Substitutions in a nanobody designed against a Prevotella DUF4286 domain-containing protein

The target was a DUF4286 domain-containing protein from an unclassified Prevotella.

Target sequence: MILLNTSFHLDSVLRDEFLSWINDVYKPAISSSGNFSDFLFARILEEVGQGVDAYCFQCRSASESDAKDWRDNAGVKLMSSFARRFPERVVYFTTLMEIL

Starting nanobody, numbered sequentially along the chain: QVQLVESGGGLVQTGGSLRLSCAASGRTLLIQVIGWFRQAPGKEREFVSSIKLVKGNTFYANSVKGRFTISRDNAKNTVYLQMNSLKAEDTAVYYCAALVFSELSHGNPDNYKYWGQGTQVTVSS

Here is the predicted structure of the unmutated complex.
Amino acid sequence: MILLNTSFHLDSVLRDEFLSWINDVYKPAISSSGNFSDFLFARILEEVGQGVDAYCFQCRSASESDAKDWRDNAGVKLMSSFARRFPERVVYFTTLMEIL
Amino acid sequence: QVQLVESGGGLVQTGGSLRLSCAASGRTLLIQVIGWFRQAPGKEREFVSSIKLVKGNTFYANSVKGRFTISRDNAKNTVYLQMNSLKAEDTAVYYCAALVFSELSHGNPDNYKYWGQGTQVTVSS
Repeated sequence: MILLNTSFHLDSVLRDEFLSWINDVYKPAISSSGNFSDFLFARILEEVGQGVDAYCFQCRSASESDAKDWRDNAGVKLMSSFARRFPERVVYFTTLMEIL
Repeated sequence: QVQLVESGGGLVQTGGSLRLSCAASGRTLLIQVIGWFRQAPGKEREFVSSIKLVKGNTFYANSVKGRFTISRDNAKNTVYLQMNSLKAEDTAVYYCAALVFSELSHGNPDNYKYWGQGTQVTVSS
């Protein structure tokens, strides 16, 4: 079982825009692929910098190749499109993990 | 929009000291780590030292431990690399770089989002 985790750091003033994008764009897109389950979206409580909010979006896949395909294609296109709207104010990083 | 500017490089004799500065300007909000890398002619860029800007933790390559000290002045958005007991093998262009996810490996240059233009350090006998 594969865990796909995406970490986000963003300017705190972008919170509402980001939450809307997660709910209206990103989550519907990854859900409609049919390759992922057990969605978790959370705010990271550890301080990562003044004026910075941190979040993670997690889901599971039975297939490493499906997780890689999402990361490298549709997922990166969606995330980079969002980040380009707010230059220097949104960064993200996707990690694939095997659940032991 | 993020700019990193190195200064303090130059020519120094073996056993001497130099202090490098890395000044950050622009939208620095998401920067969590400043790292120093160096590159000698014909070699790959190599990790030297890094510092976490929020907590202040420091990290060093084995080749510079005990000789180099990294420090920060967050009010000035500046990081310093104090280089003591310099050797001929320390001759390189020194780059500062910024990392936006402090959990990523500090030693991998591919993890750094922003880079300075470099400052030459030359150690002569």

All structures described here, and every gain, loss or lack of change, were computed rather than measured.

The first variant carried L30->V in CDR1 of the nanobody, where leucine had packed against target residues H9, L10, V52, R89, V90 and V91. The substitution was predicted to be strongly deleterious. No reliable binding pose emerged. Valine is shorter and branches next to the backbone, so it probably could not fill this largely nonpolar site.

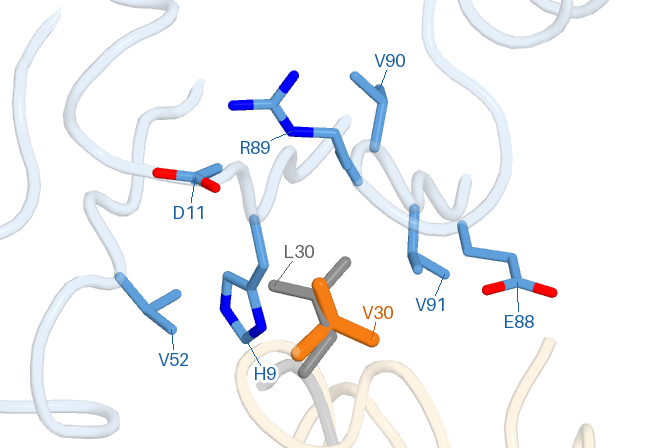
L30->V near target H9, V52, V90 and V91, with the old side chain in gray, the new one in orange and target residues in blue. These views use one predicted model apiece and draw its polar contacts as dashes; a bond that most other predictions lack is treated as absent in the text.

The neighboring CDR1 leucine, which lay against target D11, G51 and V52, was changed by L29->Y. The modelled interaction became much weaker, and the nanobody could not be placed with confidence. A broad, rigid ring may have been hard to accommodate so near the target backbone at G51.

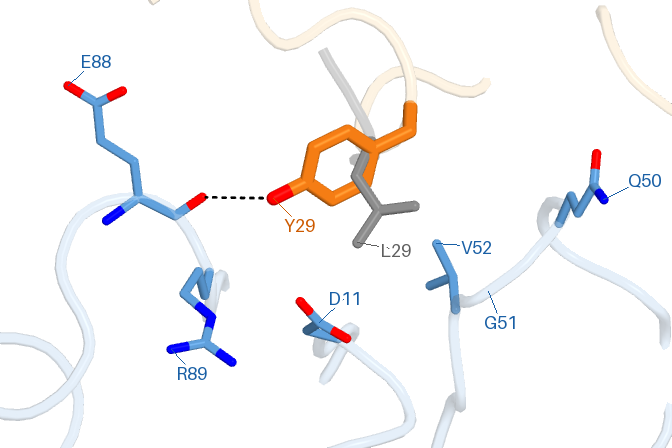
L29->Y with target D11, G51 and V52.

L30->E put an acidic side chain in place of the leucine that contacted target L10, V52 and V90. This was computed to be highly unfavorable, leaving no dependable pose. Although target R89 was nearby, the cost of stripping water from a carboxylate among nonpolar groups likely outweighed any attraction.

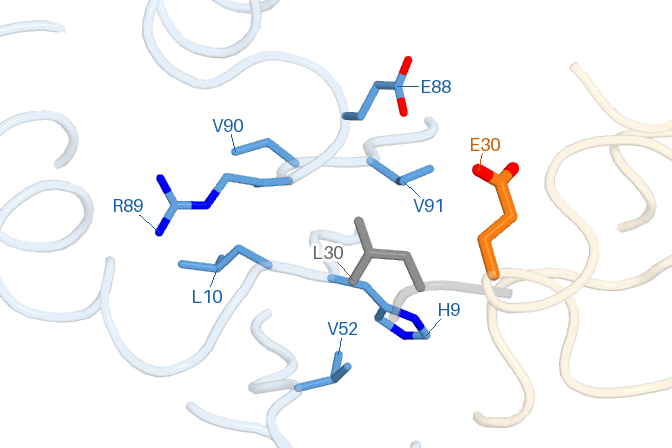
L30->E with target L10, V52, R89 and V90.

Q32->F replaced a CDR1 glutamine that had hydrogen-bonded to the backbone of V48 in a target loop. The predicted effect was severely deleterious, and the binding mode became uncertain. A phenylalanine side chain cannot make that bond, and its bulk may also have crowded the loop.

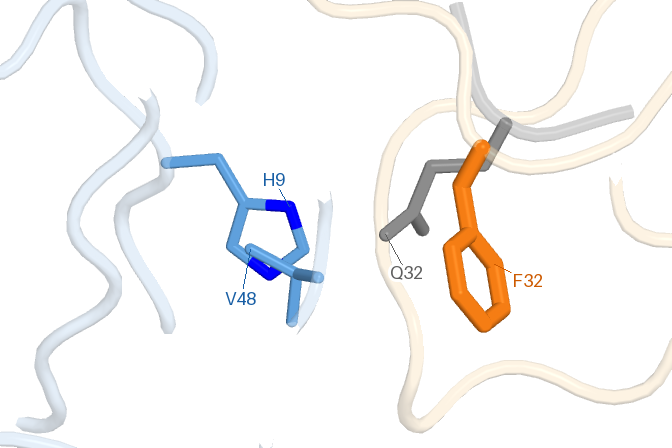
Q32->F with target H9 and V48.

In CDR3, L104->F enlarged a residue that rested on F93 in a target strand. The modelled interaction got weaker. F104 still touched F93, but nanobody V100 lost its backbone hydrogen bond to target H9, while nanobody F101 and K113 lost contact with target S7 and V91, respectively. The ring appeared to have displaced CDR3, and the parent sequence was kept.

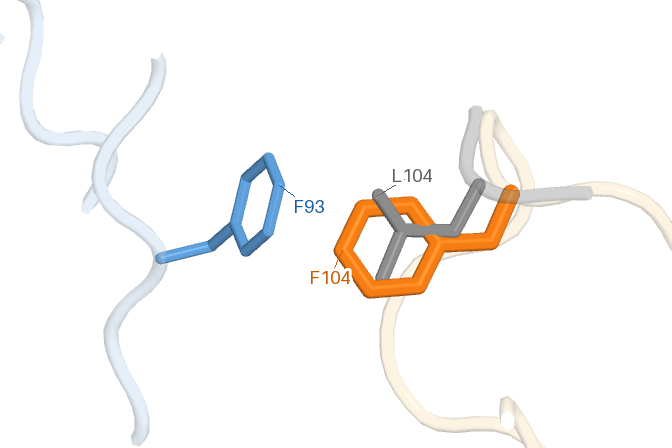
L104->F with target F93.

Another variant combined L29->F, L30->V, V54->W and Y114->E. The two leucines had shared target V52, V54 in CDR2 had only grazed target V48 and G49, and Y114 in CDR3 had leaned on target E88. The set was computed to be very unfavorable and gave no credible complex. L30->V had been damaging alone and could have sufficed, so the other substitutions could not be judged.

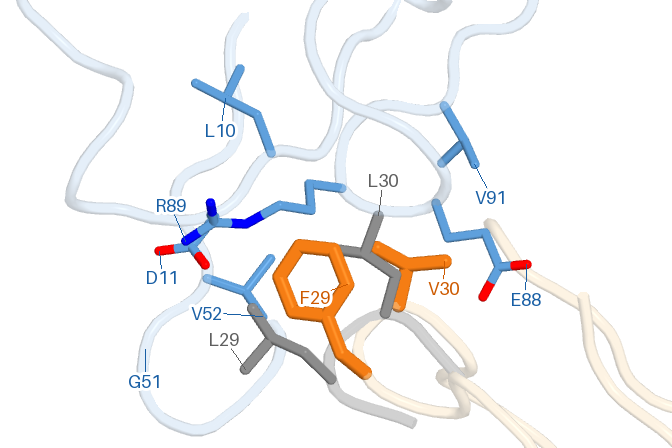
L30->V and L29->F with target D11, G51, V52 and V91.

F101->M altered the CDR3 residue that spread across target S7, H9, V91, Y92 and F93. The modelled interaction weakened sharply, with no well-defined pose remaining. Methionine is hydrophobic but narrow and flexible, and presumably could not cover these strands as a flat ring did.

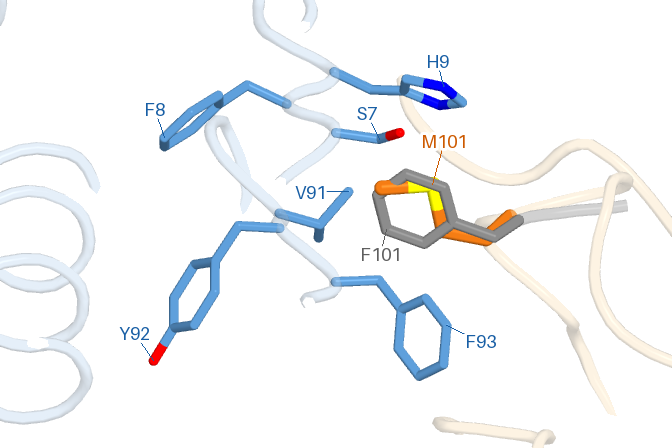
F101->M with target S7, H9, V91, Y92 and F93.

With Q32->Y, the glutamine bonded to the backbone of target V48 gave way to a ring bearing a hydroxyl. This was predicted to be strongly deleterious, and the orientation of the nanobody was unresolved. Both aromatic replacements had thus fared badly, suggesting that the size and reach of the amide mattered beyond the mere ability to form a hydrogen bond.

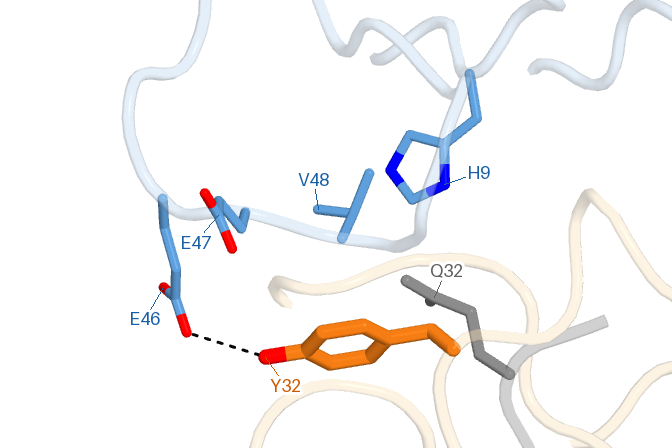
Q32->Y with target H9, E46, E47 and V48.

E103->W changed a CDR3 glutamate that had made no consistent contact with the target. The substitution was predicted to be beneficial. W103 packed against target F93, and its large indole probably added buried surface without sacrificing an existing contact. This variant became the parent sequence.

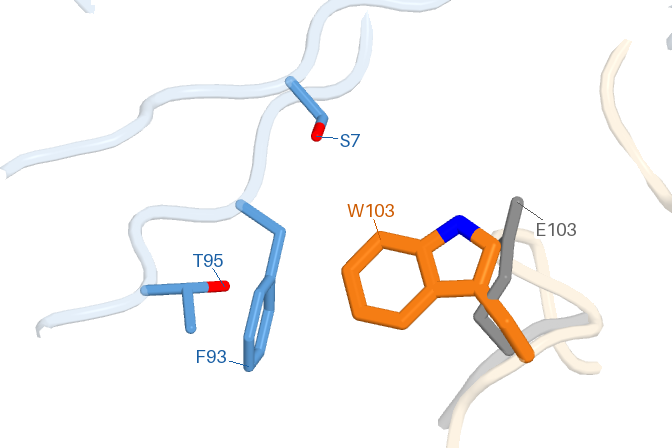
E103->W with target S7, F93 and T95.

L30->N, F101->V, K113->R and Y114->F were then introduced together. In the parent sequence, L30, F101 and the CDR3 residue K113 all touched target V91, and Y114 both packed against and hydrogen-bonded to target E88. The combination was computed to be highly unfavorable, and no trustworthy pose was found. Losing the hydrophobic contacts of L30 and F101 was a plausible cause, though the individual effects were not separable.

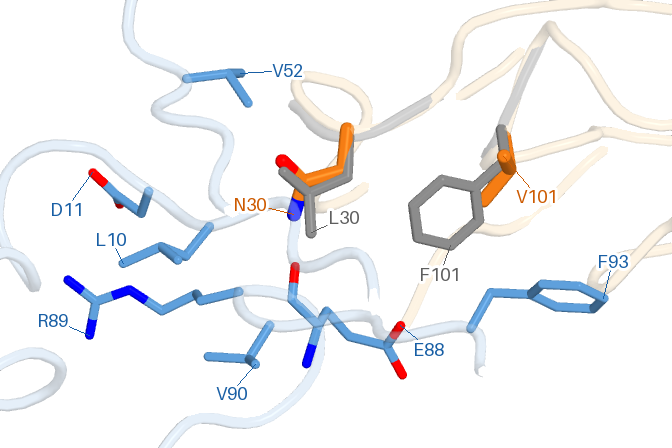
L30->N and F101->V laid onto the parent pose, with target L10, V52, V90 and F93.

W103->Y exchanged the indole lying on target F93 for a smaller aromatic group. The modelled interaction became weaker. Y103 hydrogen-bonded to target S7 instead of packing on F93, and the backbone of nanobody Q1 gained a hydrogen bond to target E88. These polar contacts apparently did not repay the lost packing, and W103 was retained.

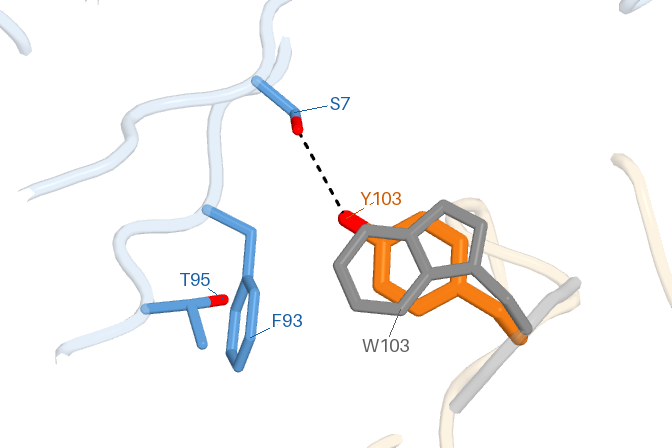
W103->Y with target S7, F93 and T95.

F101->L placed a branched aliphatic side chain where the ring had covered target H9, V91, Y92 and F93. A large deleterious effect was predicted, and the complex was poorly defined. Together with the methionine result, this implied that hydrophobicity was insufficient without the area or flatness of phenylalanine.

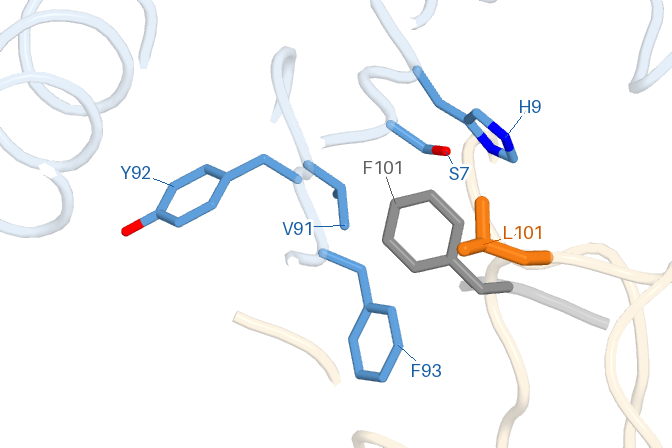
F101->L with target S7, H9, V91, Y92 and F93.

L30->D substituted a short acid for the leucine set among target H9, L10, V52 and R89 to V91. The modelled interaction was far weaker and lacked a reliable geometry. Aspartate probably combined the drawbacks of valine and glutamate, reaching too little of the site while bringing charge into it.

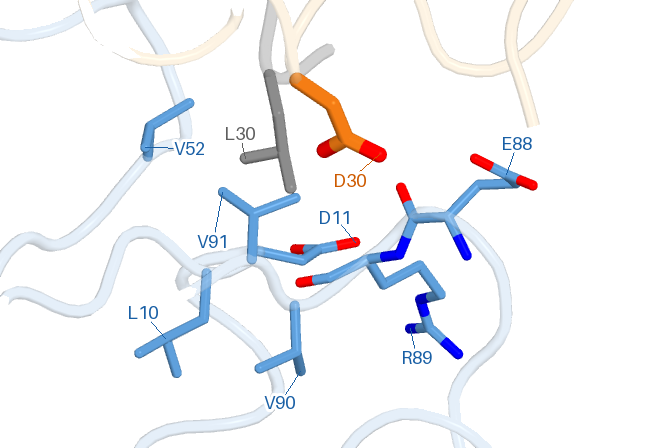
L30->D laid onto the parent pose, with target L10, V52, R89 and V90.

A further variant joined L30->I, F101->M, W103->Y and L104->F. L30 had contacted target V52 and its surroundings, and the three CDR3 residues had all packed against target F93. The result was computed to be very unfavorable, with no convincing pose. Each CDR3 substitution had already been deleterious alone, so the outcome did not show whether isoleucine could serve at position 30.

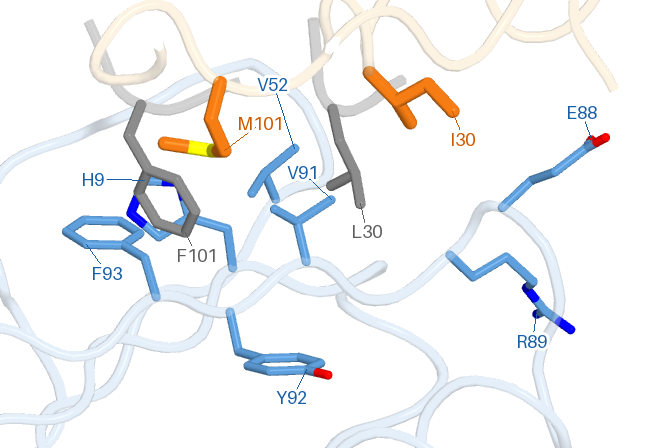
L30->I and F101->M with target H9, V52, V91 and F93.

V100->Y extended a CDR3 residue that packed against target V91 and hydrogen-bonded through its backbone to target H9. The modelled interaction got stronger. Y100 preserved both contacts and added a hydrogen bond to target E88, although nanobody K113 no longer touched V91. The ring seemed to cover the valine while carrying its hydroxyl out to the carboxylate. Y100 joined W103 in the parent sequence.

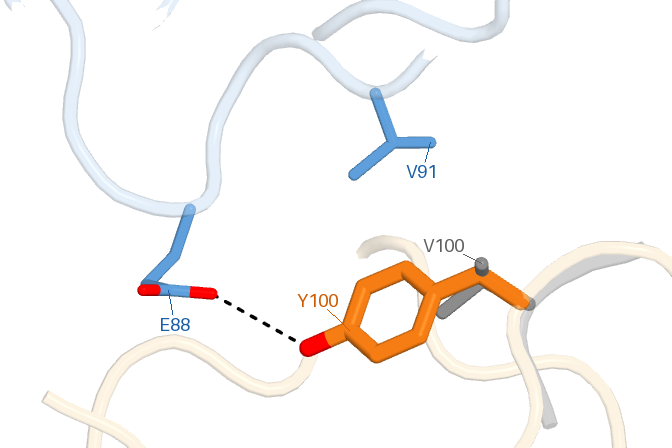
V100->Y with target E88 and V91.

Y100->R offered a positive charge in place of the tyrosine contacting target H9, E88 and V91. It was predicted to be severely deleterious, and no pose could be assigned with confidence. Arginine might in principle have paired with E88, but the acceptance of valine and tyrosine suggested that this position chiefly needed nonpolar surface against V91.

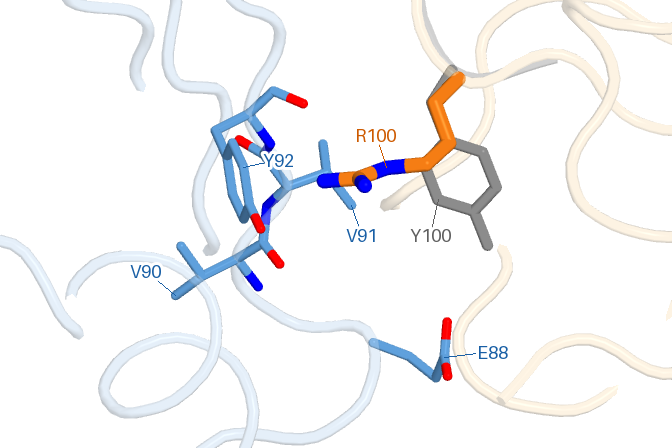
Y100->R laid onto the parent pose, with target E88, V90, V91 and Y92.

R27->K, L30->Y, V54->P and F101->P were made in one variant. R27 in CDR1 had hydrogen-bonded to the backbone of target P87 and packed along E88 and R89, and V54 had brushed the target loop from E47 to G49. L30 and F101 had both contacted target H9 and V91. The modelled interaction weakened greatly, leaving the docking uncertain. Two sensitive positions had changed, and the prolines may have distorted their loops, but no single cause was isolated.

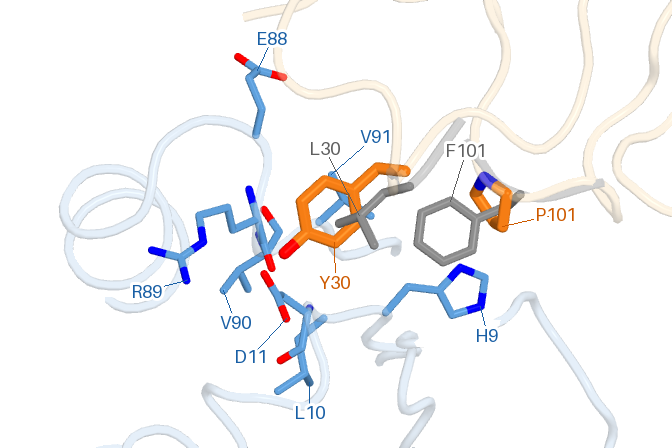
L30->Y and F101->P laid onto the parent pose, with target H9, L10, V90 and V91.

L29->K placed a basic residue where leucine touched target D11 and V52. The substitution was predicted to be neutral. K29 formed a salt bridge with D11 and still packed against V52, so its flexible chain seemed to fit where tyrosine had not. The ion pair may only have offset the cost of desolvation, and the parent sequence kept L29.

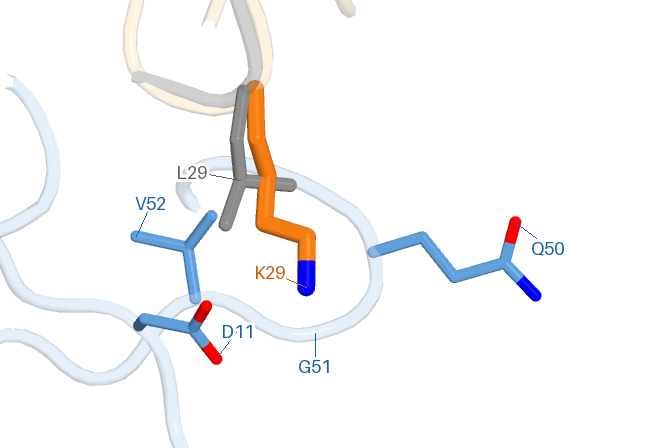
L29->K with target D11, G51 and V52.

K52->E in CDR2 was combined with L104->R, S105->P and Y114->R in CDR3. Nanobody K52 and S105 had no persistent target contacts, L104 rested on target F93, and Y114 packed against and hydrogen-bonded to target E88. The combination was computed to be favorable and was adopted. R114 formed a salt bridge with E88 and R104 maintained packing on F93, while E52 and P105 made no lasting contact. The ion pair may have helped, as might stiffening of CDR3 by proline, but none of these substitutions was tested alone.

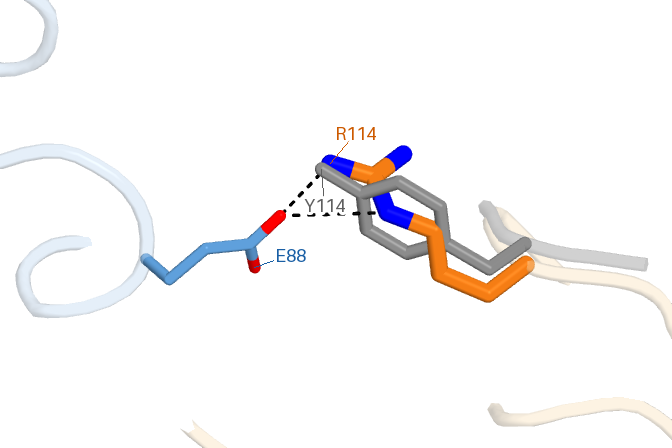
Y114->R with target E88.

This variant was the best overall, and its predicted interaction was much stronger than that of the starting nanobody. It carried K52->E, V100->Y, E103->W, L104->R, S105->P and Y114->R. Its confidently modelled interface also included a salt bridge from nanobody K55 to target E46, and packing of framework residue V2 against target E88.

Final sequence: QVQLVESGGGLVQTGGSLRLSCAASGRTLLIQVIGWFRQAPGKEREFVSSIELVKGNTFYANSVKGRFTISRDNAKNTVYLQMNSLKAEDTAVYYCAALYFSWRPHGNPDNYKRWGQGTQVTVSS

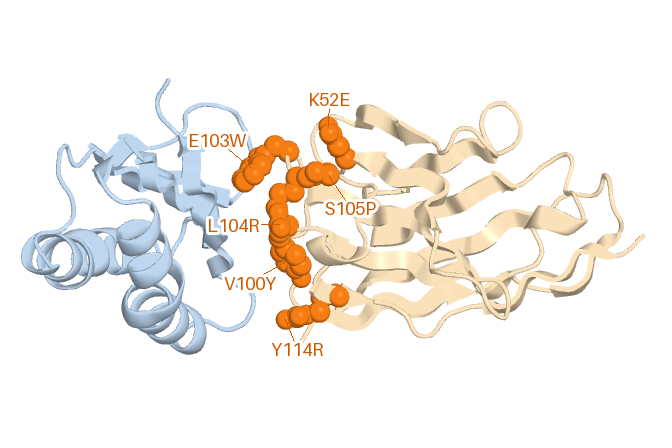
The final complex, with the target in pale blue, the nanobody in pale orange and side chains that differ from the start as orange spheres.

For this target, the predictions favored an interface carried by nanobody L30 in the site around V52, V90 and V91, F101 across the strands bearing H9 and F93, and Q32 at the backbone of V48. They further favored tryptophan at position 103 against target F93, and tyrosine at 100 to span target V91 and E88. Positive side chains were accommodated opposite target acids, namely K55 at E46, R114 at E88 and, without predicted gain, K29 at D11. The models argued against shortened or acidic side chains at nanobody position 30, nonaromatic ones at 101, arginine at 100, aromatic rings at 32, tyrosine at 29 or 103, and phenylalanine at 104.